A minibinder against a putative ATP/GTP-binding protein from Actinomycetes

The surface that this minibinder covers on its target, a putative ATP/GTP-binding protein from Actinomycetes, consists mostly of loops. It offers nonpolar side chains, exposed backbone groups and a few charges, which the 89-residue binder meets chiefly with its second helix and the following loop.

Target sequence: MAQIAIEQMHLSAINIGIAPEPGPDSIGLVGMPVWMWAKNPNAHTVGPITESASAGGITVTATATVLDITWDMGDGTEVVCNTAGTPYKPEFGRKDSPDCGHTYRKSSAGQTDDAYTVTATSSWVITWSGAGQTGTIRLDGLNRSTQIRIGEAQVLVN

Starting binder sequence: GNKVAEKIVEELKELKKELLEAFEKSPDIEEVLNKYEKEVEDLYLDAYILFNAGGDKVSKKTKKELYENAEELVNIYLDYAELLKKLKQ

A model of the two together, with the target as the first chain:
């Protein structure tokens, strides 16, 4: 019954927001701030979402929300963010993210495709009740990946 | 968004002009390089992050202007740094 309600939620990995931008036209720098966030967050990617399932006169109601997002940065570092992150915008300049960020210490040269693979994994907590019972379920492992390239600065940046 | 990036483009152009004037008026290349090193580096990095992280909030035209003007500024600085190195053997 709880499993049926959870399936009806259609939970999904977050859409990755990251700065510097992914793709071939952007290269970040060692020592410069990286910002990570859930892009266009919604009930299916970060929650909260509530669903019910009924059978034989018994109804189970479940509510799910994202607890945290674990970012595997591809350089051996994991960053656990307990928020959806703050989207980067130009007005922030070279500031660090206030809540979900990273700084690379080595270029991505030599990595697969000369890029770091960044993987965001959502950890969900689901509470349910019905038929005089309650429970808590963890759903971990919904993930999505992107690639970013990180280069080394010219002589002026040292 | 794009307005912040356009302001950085203006600053790059102004610093380029100021740097060239300083080199023209001063016999001491090393003194000019030392005086301007931090400002050139800081403005280059400000432009660089907007070029690579500005997303849809910075137009393609303005990204191109950021890149071109930042490269021009750094190239002027580095050309004089190379000249100084040659004068010192």
């Amino acid at each position: 019954m709880a499993q049926i309600a959870i399936e009806q939620m259609h939970l999904s990995a977050i859409n990755i927001g990251i700065a510097p931008e992914p793709g071939p036209d952007s290269i970040g720098l060692v020592g410069m701030p990286v910002w990570m966030w859930a892009k266009n967050p919604n009930a299916h990617t970060v929650g909260p979402i509530t669903e019910s399932a009924s059978a034989g006169g018994i109804t189970v109601t479940a509510t799910a929300t994202v607890l945290d997002i674990t970012w595997d940065m591809g350089d051996g570092t994991e960053v656990v963010c307990n928020t959806a992150g703050t989207p980067y915008k130009p007005e922030f300049g070279r500031k660090d993210s206030p809540d979900c960020g990273h700084t690379y210490r080595k270029s991505s040269a030599g990595q697969t495709d000369d890029a770091y693979t960044v993987t965001a994994t959502s950890s969900w907590v689901i509470t349910w009740s019905g038929a005089g019972q309650t429970g808590t379920i963890r759903l971990d492992g919904l993930n999505r990946s992107t690639q970013i390239r990180i280069g080394e600065a010219q002589v002026l940046v040292n | 968004g794009n307005k912040v990036a356009e302001k950085i483009v203006e600053e790059l152009k102004e610093l380029k002009k100021e740097l060239l004037e300083a080199f023209e008026k001063s016999p001491d290349i090393e003194e000019v390089l030392n005086k301007y090193e931090k400002e050139v580096e800081d403005l280059y990095l400000d432009a660089y992050i907007l070029f690579n992280a500005g997303g849809d909030k910075v137009s393609k035209k303005t990204k191109k202007e950021l890149y071109e003007n930042a490269e021009e500024l750094v190239n002027i600085y580095l050309d004089y740094a190379e000249l100084l190195k040659k004068l010192k053997q």

All structures and binding effects described here are computed, and experiments might show something different. Each variant is made from and compared with the template, the best design so far, and its replacements carry forward only where stated.

1. L45W ranks far worse than the starting template. Binder Leu45, on the second helix, lies against target Met32 and Arg94, whereas the tryptophan variant has no reliable pose. The indole is probably too bulky for this space.

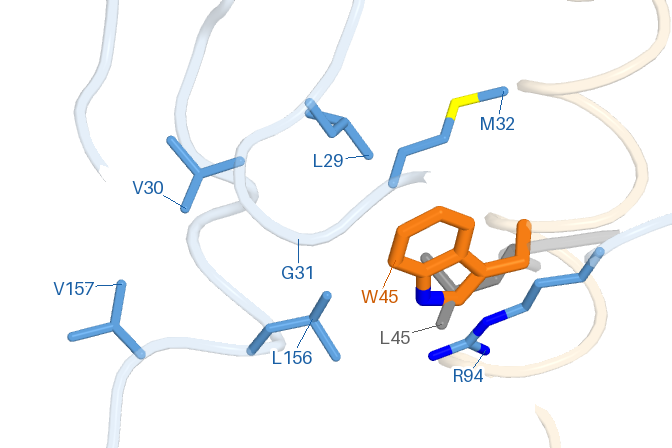
L45W near target Leu29, Met32 and Arg94, with the old side chain gray, the new one orange and target residues blue. These views use one predicted model apiece and draw its polar contacts as dashes; the text counts only contacts that most of the models share.

2. E41Q leaves predicted affinity about the same. Glutamate and glutamine at this second-helix position both rest on target Leu156, suggesting that the contact needs no charge. An added hydrogen bond from binder Asn34 to target Asn158 brings no evident benefit.

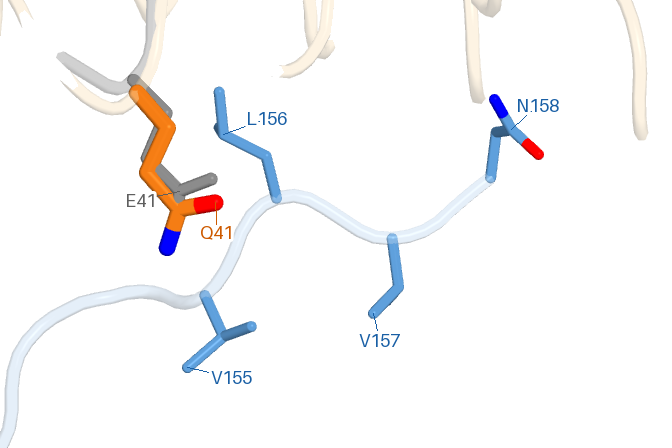
E41Q beside target Val155 through Asn158.

3. The predicted effect of D42E is neutral. The second-helix salt bridge to target Arg94 survives the extra methylene group, so this position seems to accept an acid of either length.

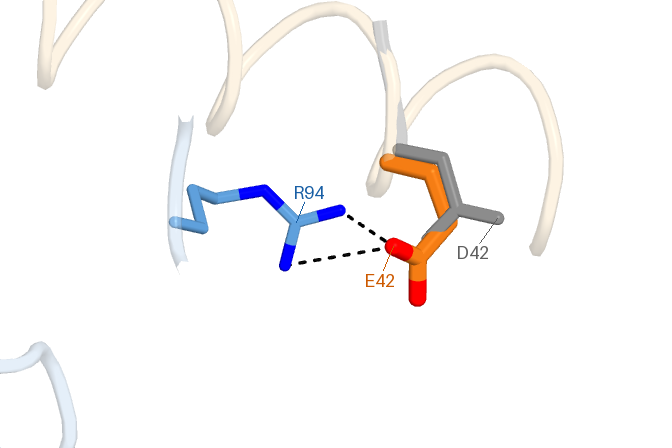
D42E with target Arg94.

4. With D46E, predicted affinity decreases sharply. Binder Asp46, a helical turn further on, also pairs with target Arg94, but the glutamate variant cannot be placed with confidence. This salt bridge appears to have much stricter geometry.

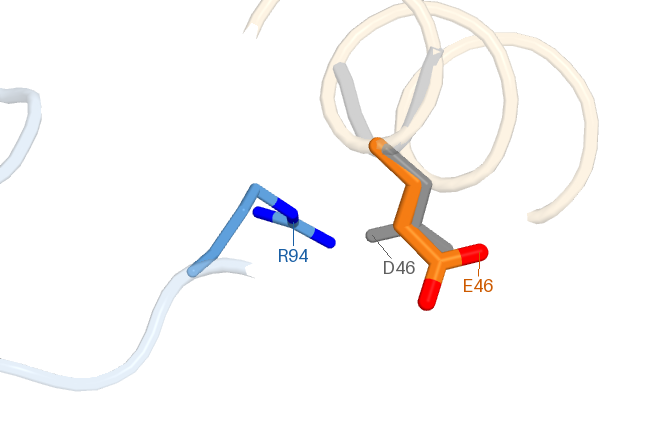
D46E laid onto the template's pose, with target Arg94.

5. Together, Y48M and N52L rank far worse. In the template, binder Tyr48 and Asn52, late in the second helix, both hydrogen-bond to the backbone of target Ile27. Neither new side chain can donate such a bond, which may explain why no dependable pose emerges, though their effects cannot be separated.

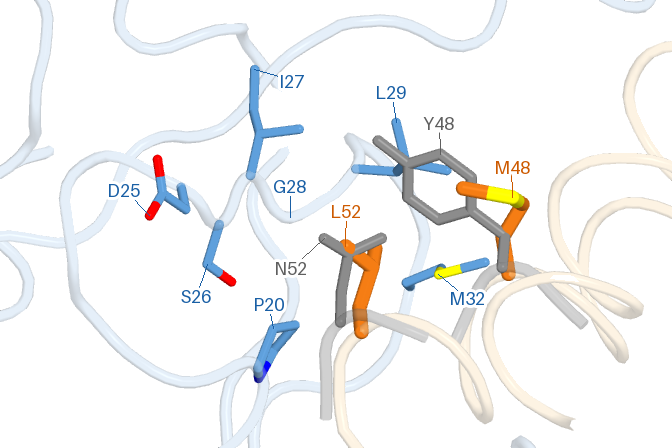
Y48M and N52L near target Ser26, Ile27 and Leu29.

6. L50F is expected to be a much weaker binder. Leu50, on the binder's second helix, meets target Pro90, and with phenylalanine the docking becomes uncertain. A larger, rigid ring may not fit against the proline.

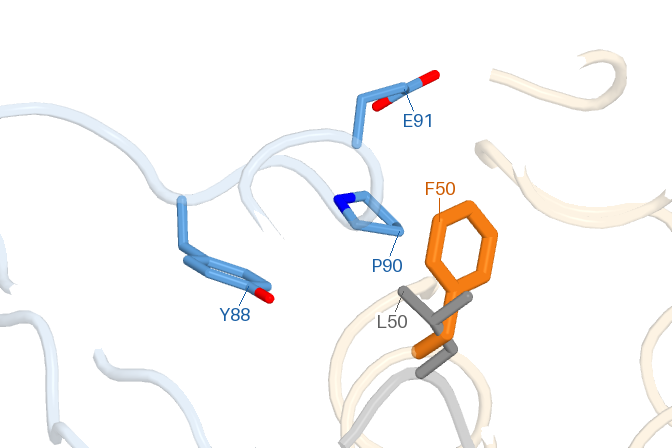
L50F with target Tyr88, Pro90 and Glu91.

7. A53S ranks better and becomes the template. In the loop after the binder's second helix, alanine and serine both touch target Tyr88. The hydroxyl makes no new hydrogen bond to the target, so the contacts leave the gain unexplained.

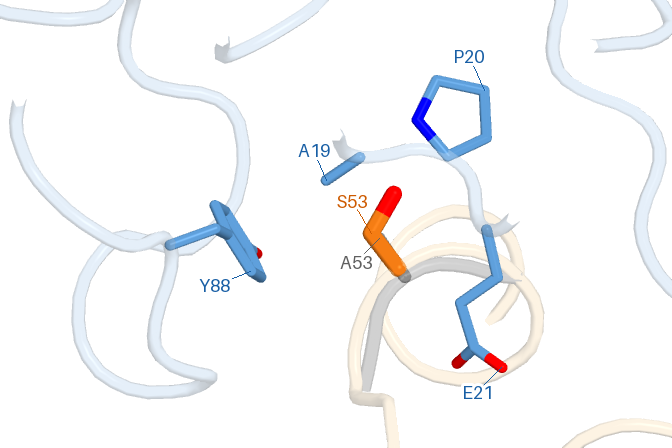
A53S near target Pro20, Glu21 and Tyr88.

8. G55Q has a strongly negative predicted effect. In the same binder loop, the backbone of Gly55 hydrogen-bonds to target Glu21, which glutamine only grazes. Binder Lys63 also loses its salt bridge to that glutamate. Glycine probably permits a loop shape that supports both interactions.

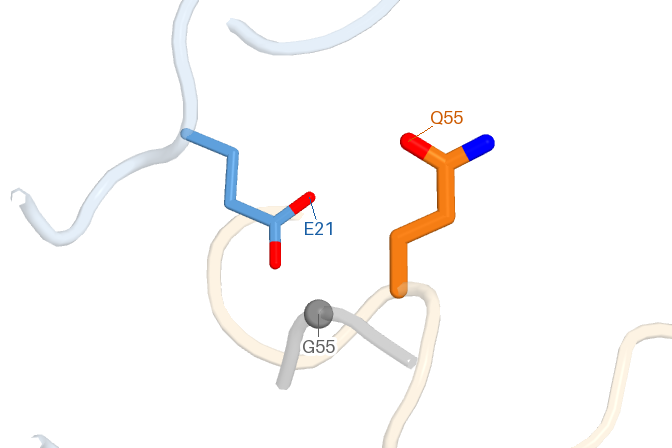
G55Q beside target Glu21.

9. Predicted affinity decreases with I49W. Binder Ile49, on the second helix, sits among target Met32, Pro33, Gly93 and Arg94. Tryptophan reaches further, to target Ala19 and Trp35, and hydrogen-bonds to Tyr88 and the Gly93 backbone. However, binder Asp42 loses its salt bridge and Leu45 and Tyr48 lose some packing, suggesting that the ring fits at its neighbours' expense.

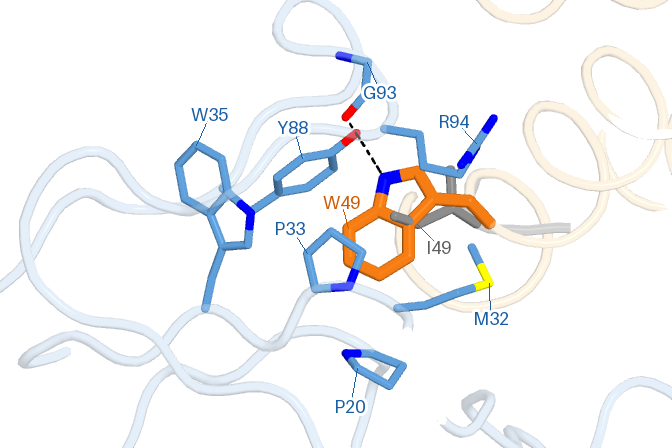
I49W among target Met32, Pro33, Trp35 and Tyr88.

10. D46A ranks far worse. Alanine removes the carboxylate that pairs with target Arg94, and no convincing complex is modelled. Taken with D46E, this suggests that both the charge and the length of aspartate matter.

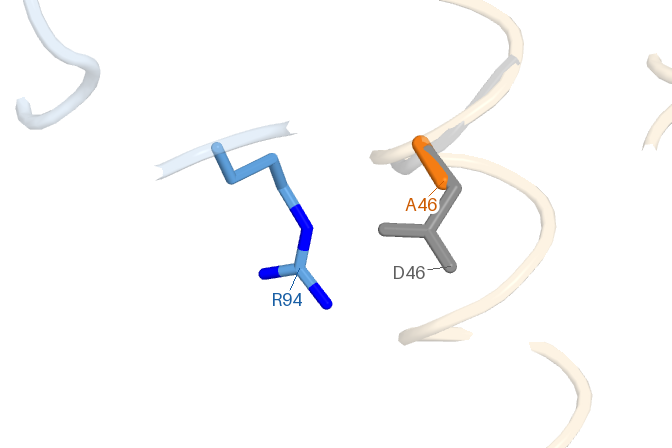
D46A laid onto the template's pose, beside target Arg94.

11. N52S is expected to be a weaker binder. Serine keeps the backbone hydrogen bond to target Glu21 but loses asparagine's packing against target Ser26 and Ile27 and its bond to the Ile27 backbone. The binder shifts, and its Asp42 salt bridge is lost. Serine is probably too short to hold this target loop.

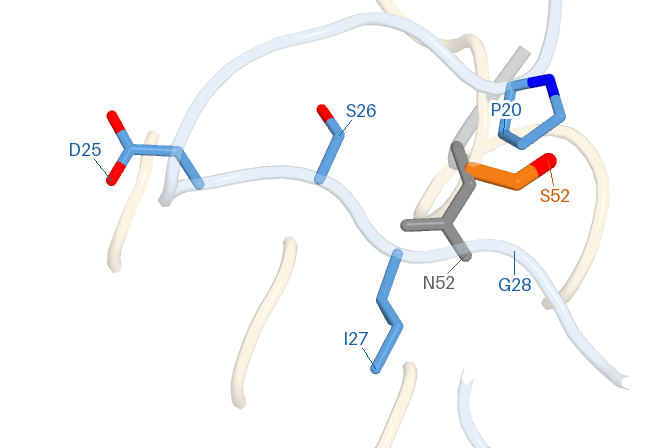
N52S near target Pro20, Ser26 and Ile27.

12. For E37K, the predicted effect is strongly negative. Binder Glu37, on the second helix, only brushes target Leu156 and Asn158, yet the lysine variant lacks a trustworthy pose. These faint contacts do not explain the cost of reversing the charge.

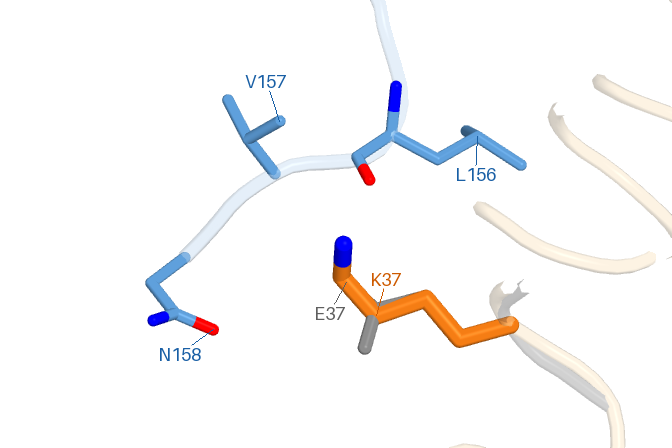
E37K laid onto the template's pose, near target Leu156 through Asn158.

13. I49M increases predicted affinity and is carried forward. Methionine keeps the contacts with target Met32, Pro33 and Arg94 and exchanges Gly93 for Tyr88. Binder Tyr44 and Val74 now reach target Gln154, although binder Tyr48 loses its hold on target Ile27. A flexible, unbranched chain may suit this hollow better than isoleucine or tryptophan.

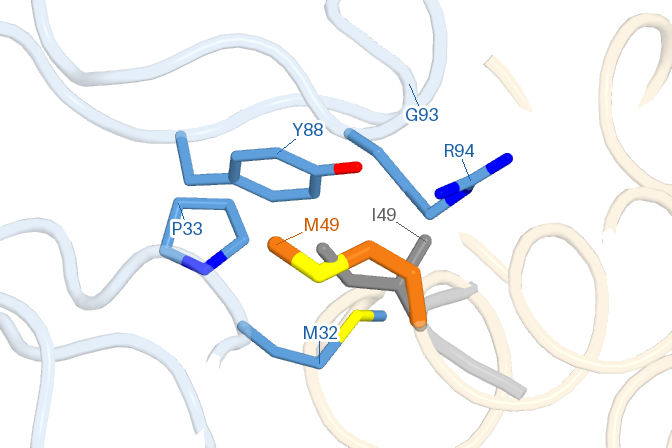
I49M among target Met32, Pro33, Tyr88 and Arg94.

14. The variant combining L45Y and F51E is expected to be a much weaker binder. It has no reliable pose, whereas in the template Leu45 meets target Met32 and Arg94, and binder Phe51 skims target Asp25 and Ser26. Crowding at position 45 would echo L45W, but repulsion between the new glutamate and target Asp25 could also contribute.

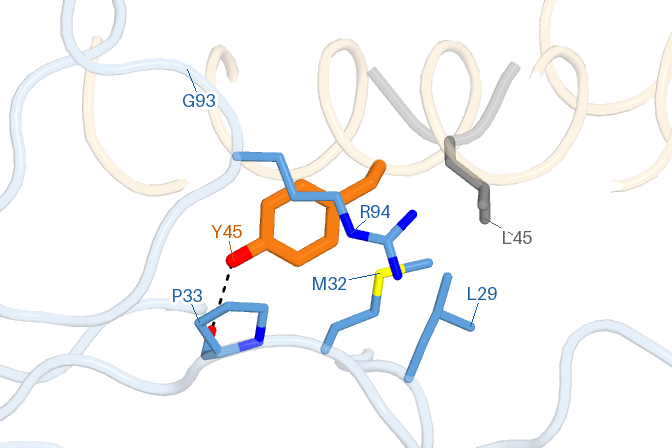
L45Y near target Met32, Pro33 and Arg94.

15. L50A ranks worse. In this template, binder Leu50 covers target Tyr88 and Pro90, while alanine makes no lasting contact. New contacts from binder Asn2 to target Pro90 and Glu91 apparently cannot offset the lost nonpolar packing.

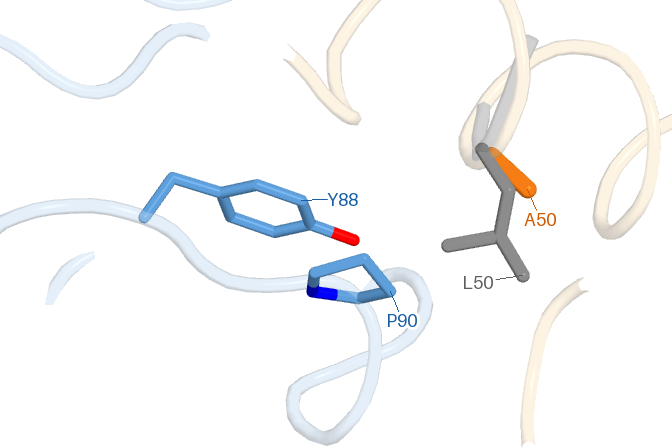
L50A with target Tyr88 and Pro90.

16. Pairing L50A with F51A has a positive predicted effect, and both enter the template. Binder Ala50 only grazes target Tyr88 and Pro90, and Ala51 hardly reaches target Ser26. Since L50A alone ranks worse, the difference lies with F51A. Removing a large ring that made little contact may let the helix settle differently, consistent with binder Tyr44 now touching target Ala153.

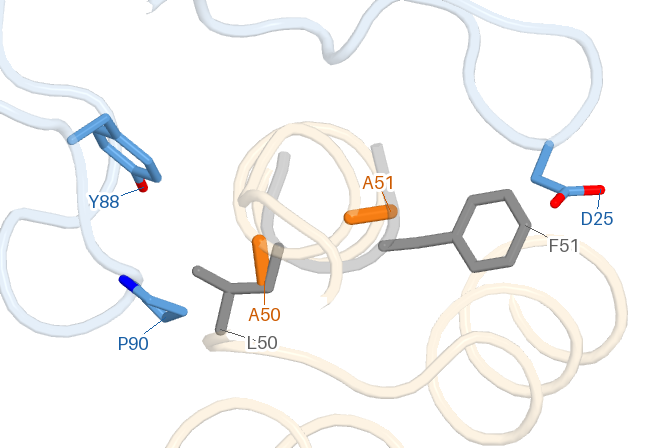
L50A and F51A with target Asp25, Tyr88 and Pro90.

17. With S53A, predicted affinity increases, and the replacement is kept. Binder Ser53 by now rests only on target Pro90, whereas alanine meets both Tyr88 and Pro90, and binder Lys57 gains contact with target Lys89. This reverses variant 7, so the preference here seems to depend on the neighbours, which have since changed.

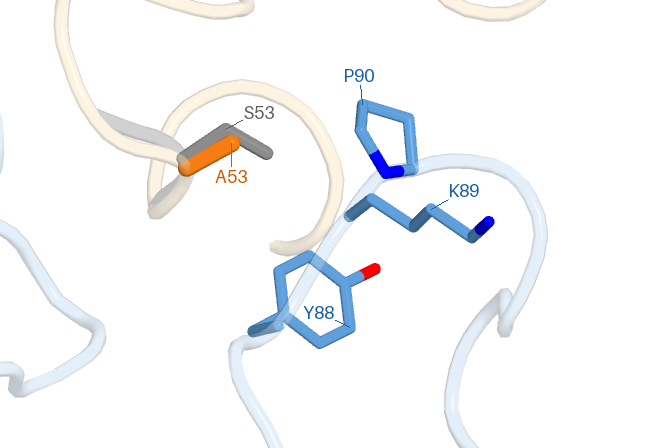
S53A beside target Tyr88, Lys89 and Pro90.

18. N2D with D42E ranks about the same as the template. Near the binder's amino terminus, aspartate still touches target Pro90 but trades asparagine's hydrogen bond to target Glu91 for a close approach of like charges. Binder Glu42 again keeps the bridge to target Arg94. Any repulsion seems to cost little, perhaps because the chain end can adjust.

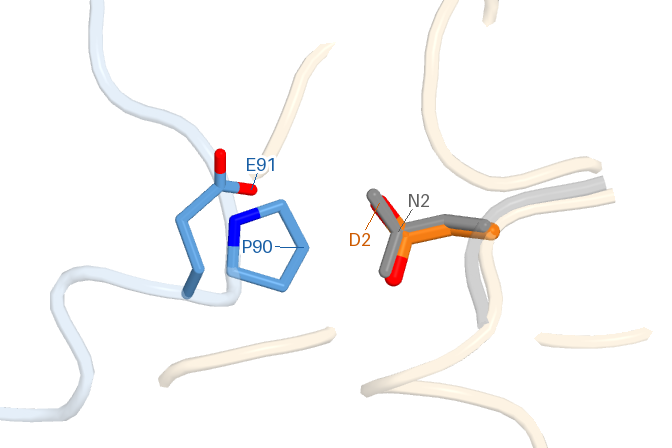
N2D with target Pro90 and Glu91.

The best design is variant 17, which differs from the start by I49M, L50A and F51A. It ranks far better than the start, and its interface is predicted with confidence.

Final binder sequence: GNKVAEKIVEELKELKKELLEAFEKSPDIEEVLNKYEKEVEDLYLDAYMAANAGGDKVSKKTKKELYENAEELVNIYLDYAELLKKLKQ

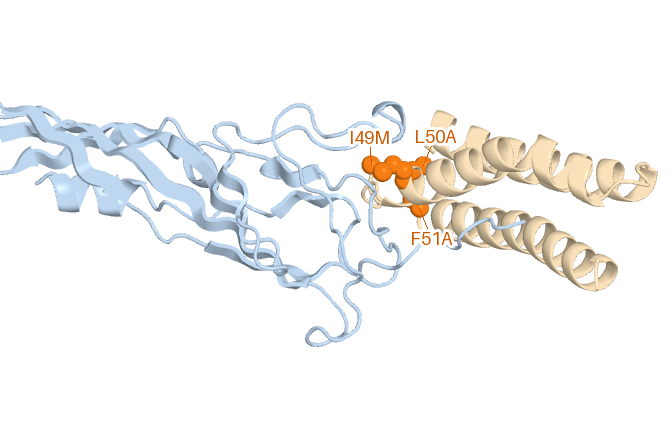
The final complex, with the target pale blue, the binder pale orange and side chains that differ from the start as orange spheres.

The predictions favor a binder helix that meets target Arg94 with both charge and nonpolar packing. On the binder, that means aspartate at 46, either acid at 42, leucine at 45 and flexible methionine at 49. They also favor keeping binder Tyr48, Asn52 and Gly55 along the target loop from Glu21 to Leu29, although the tyrosine is never replaced alone.

Small side chains are favored as a group at binder positions 50, 51 and 53, but leucine is preferred at 50 while Phe51 remains. Binder positions 2 and 41 appear to tolerate an acid or its amide. The predictions argue against aromatic bulk at 45, 49 or 50, lysine at 37, a shortened side chain at 52, and lengthening or removing the acid at 46.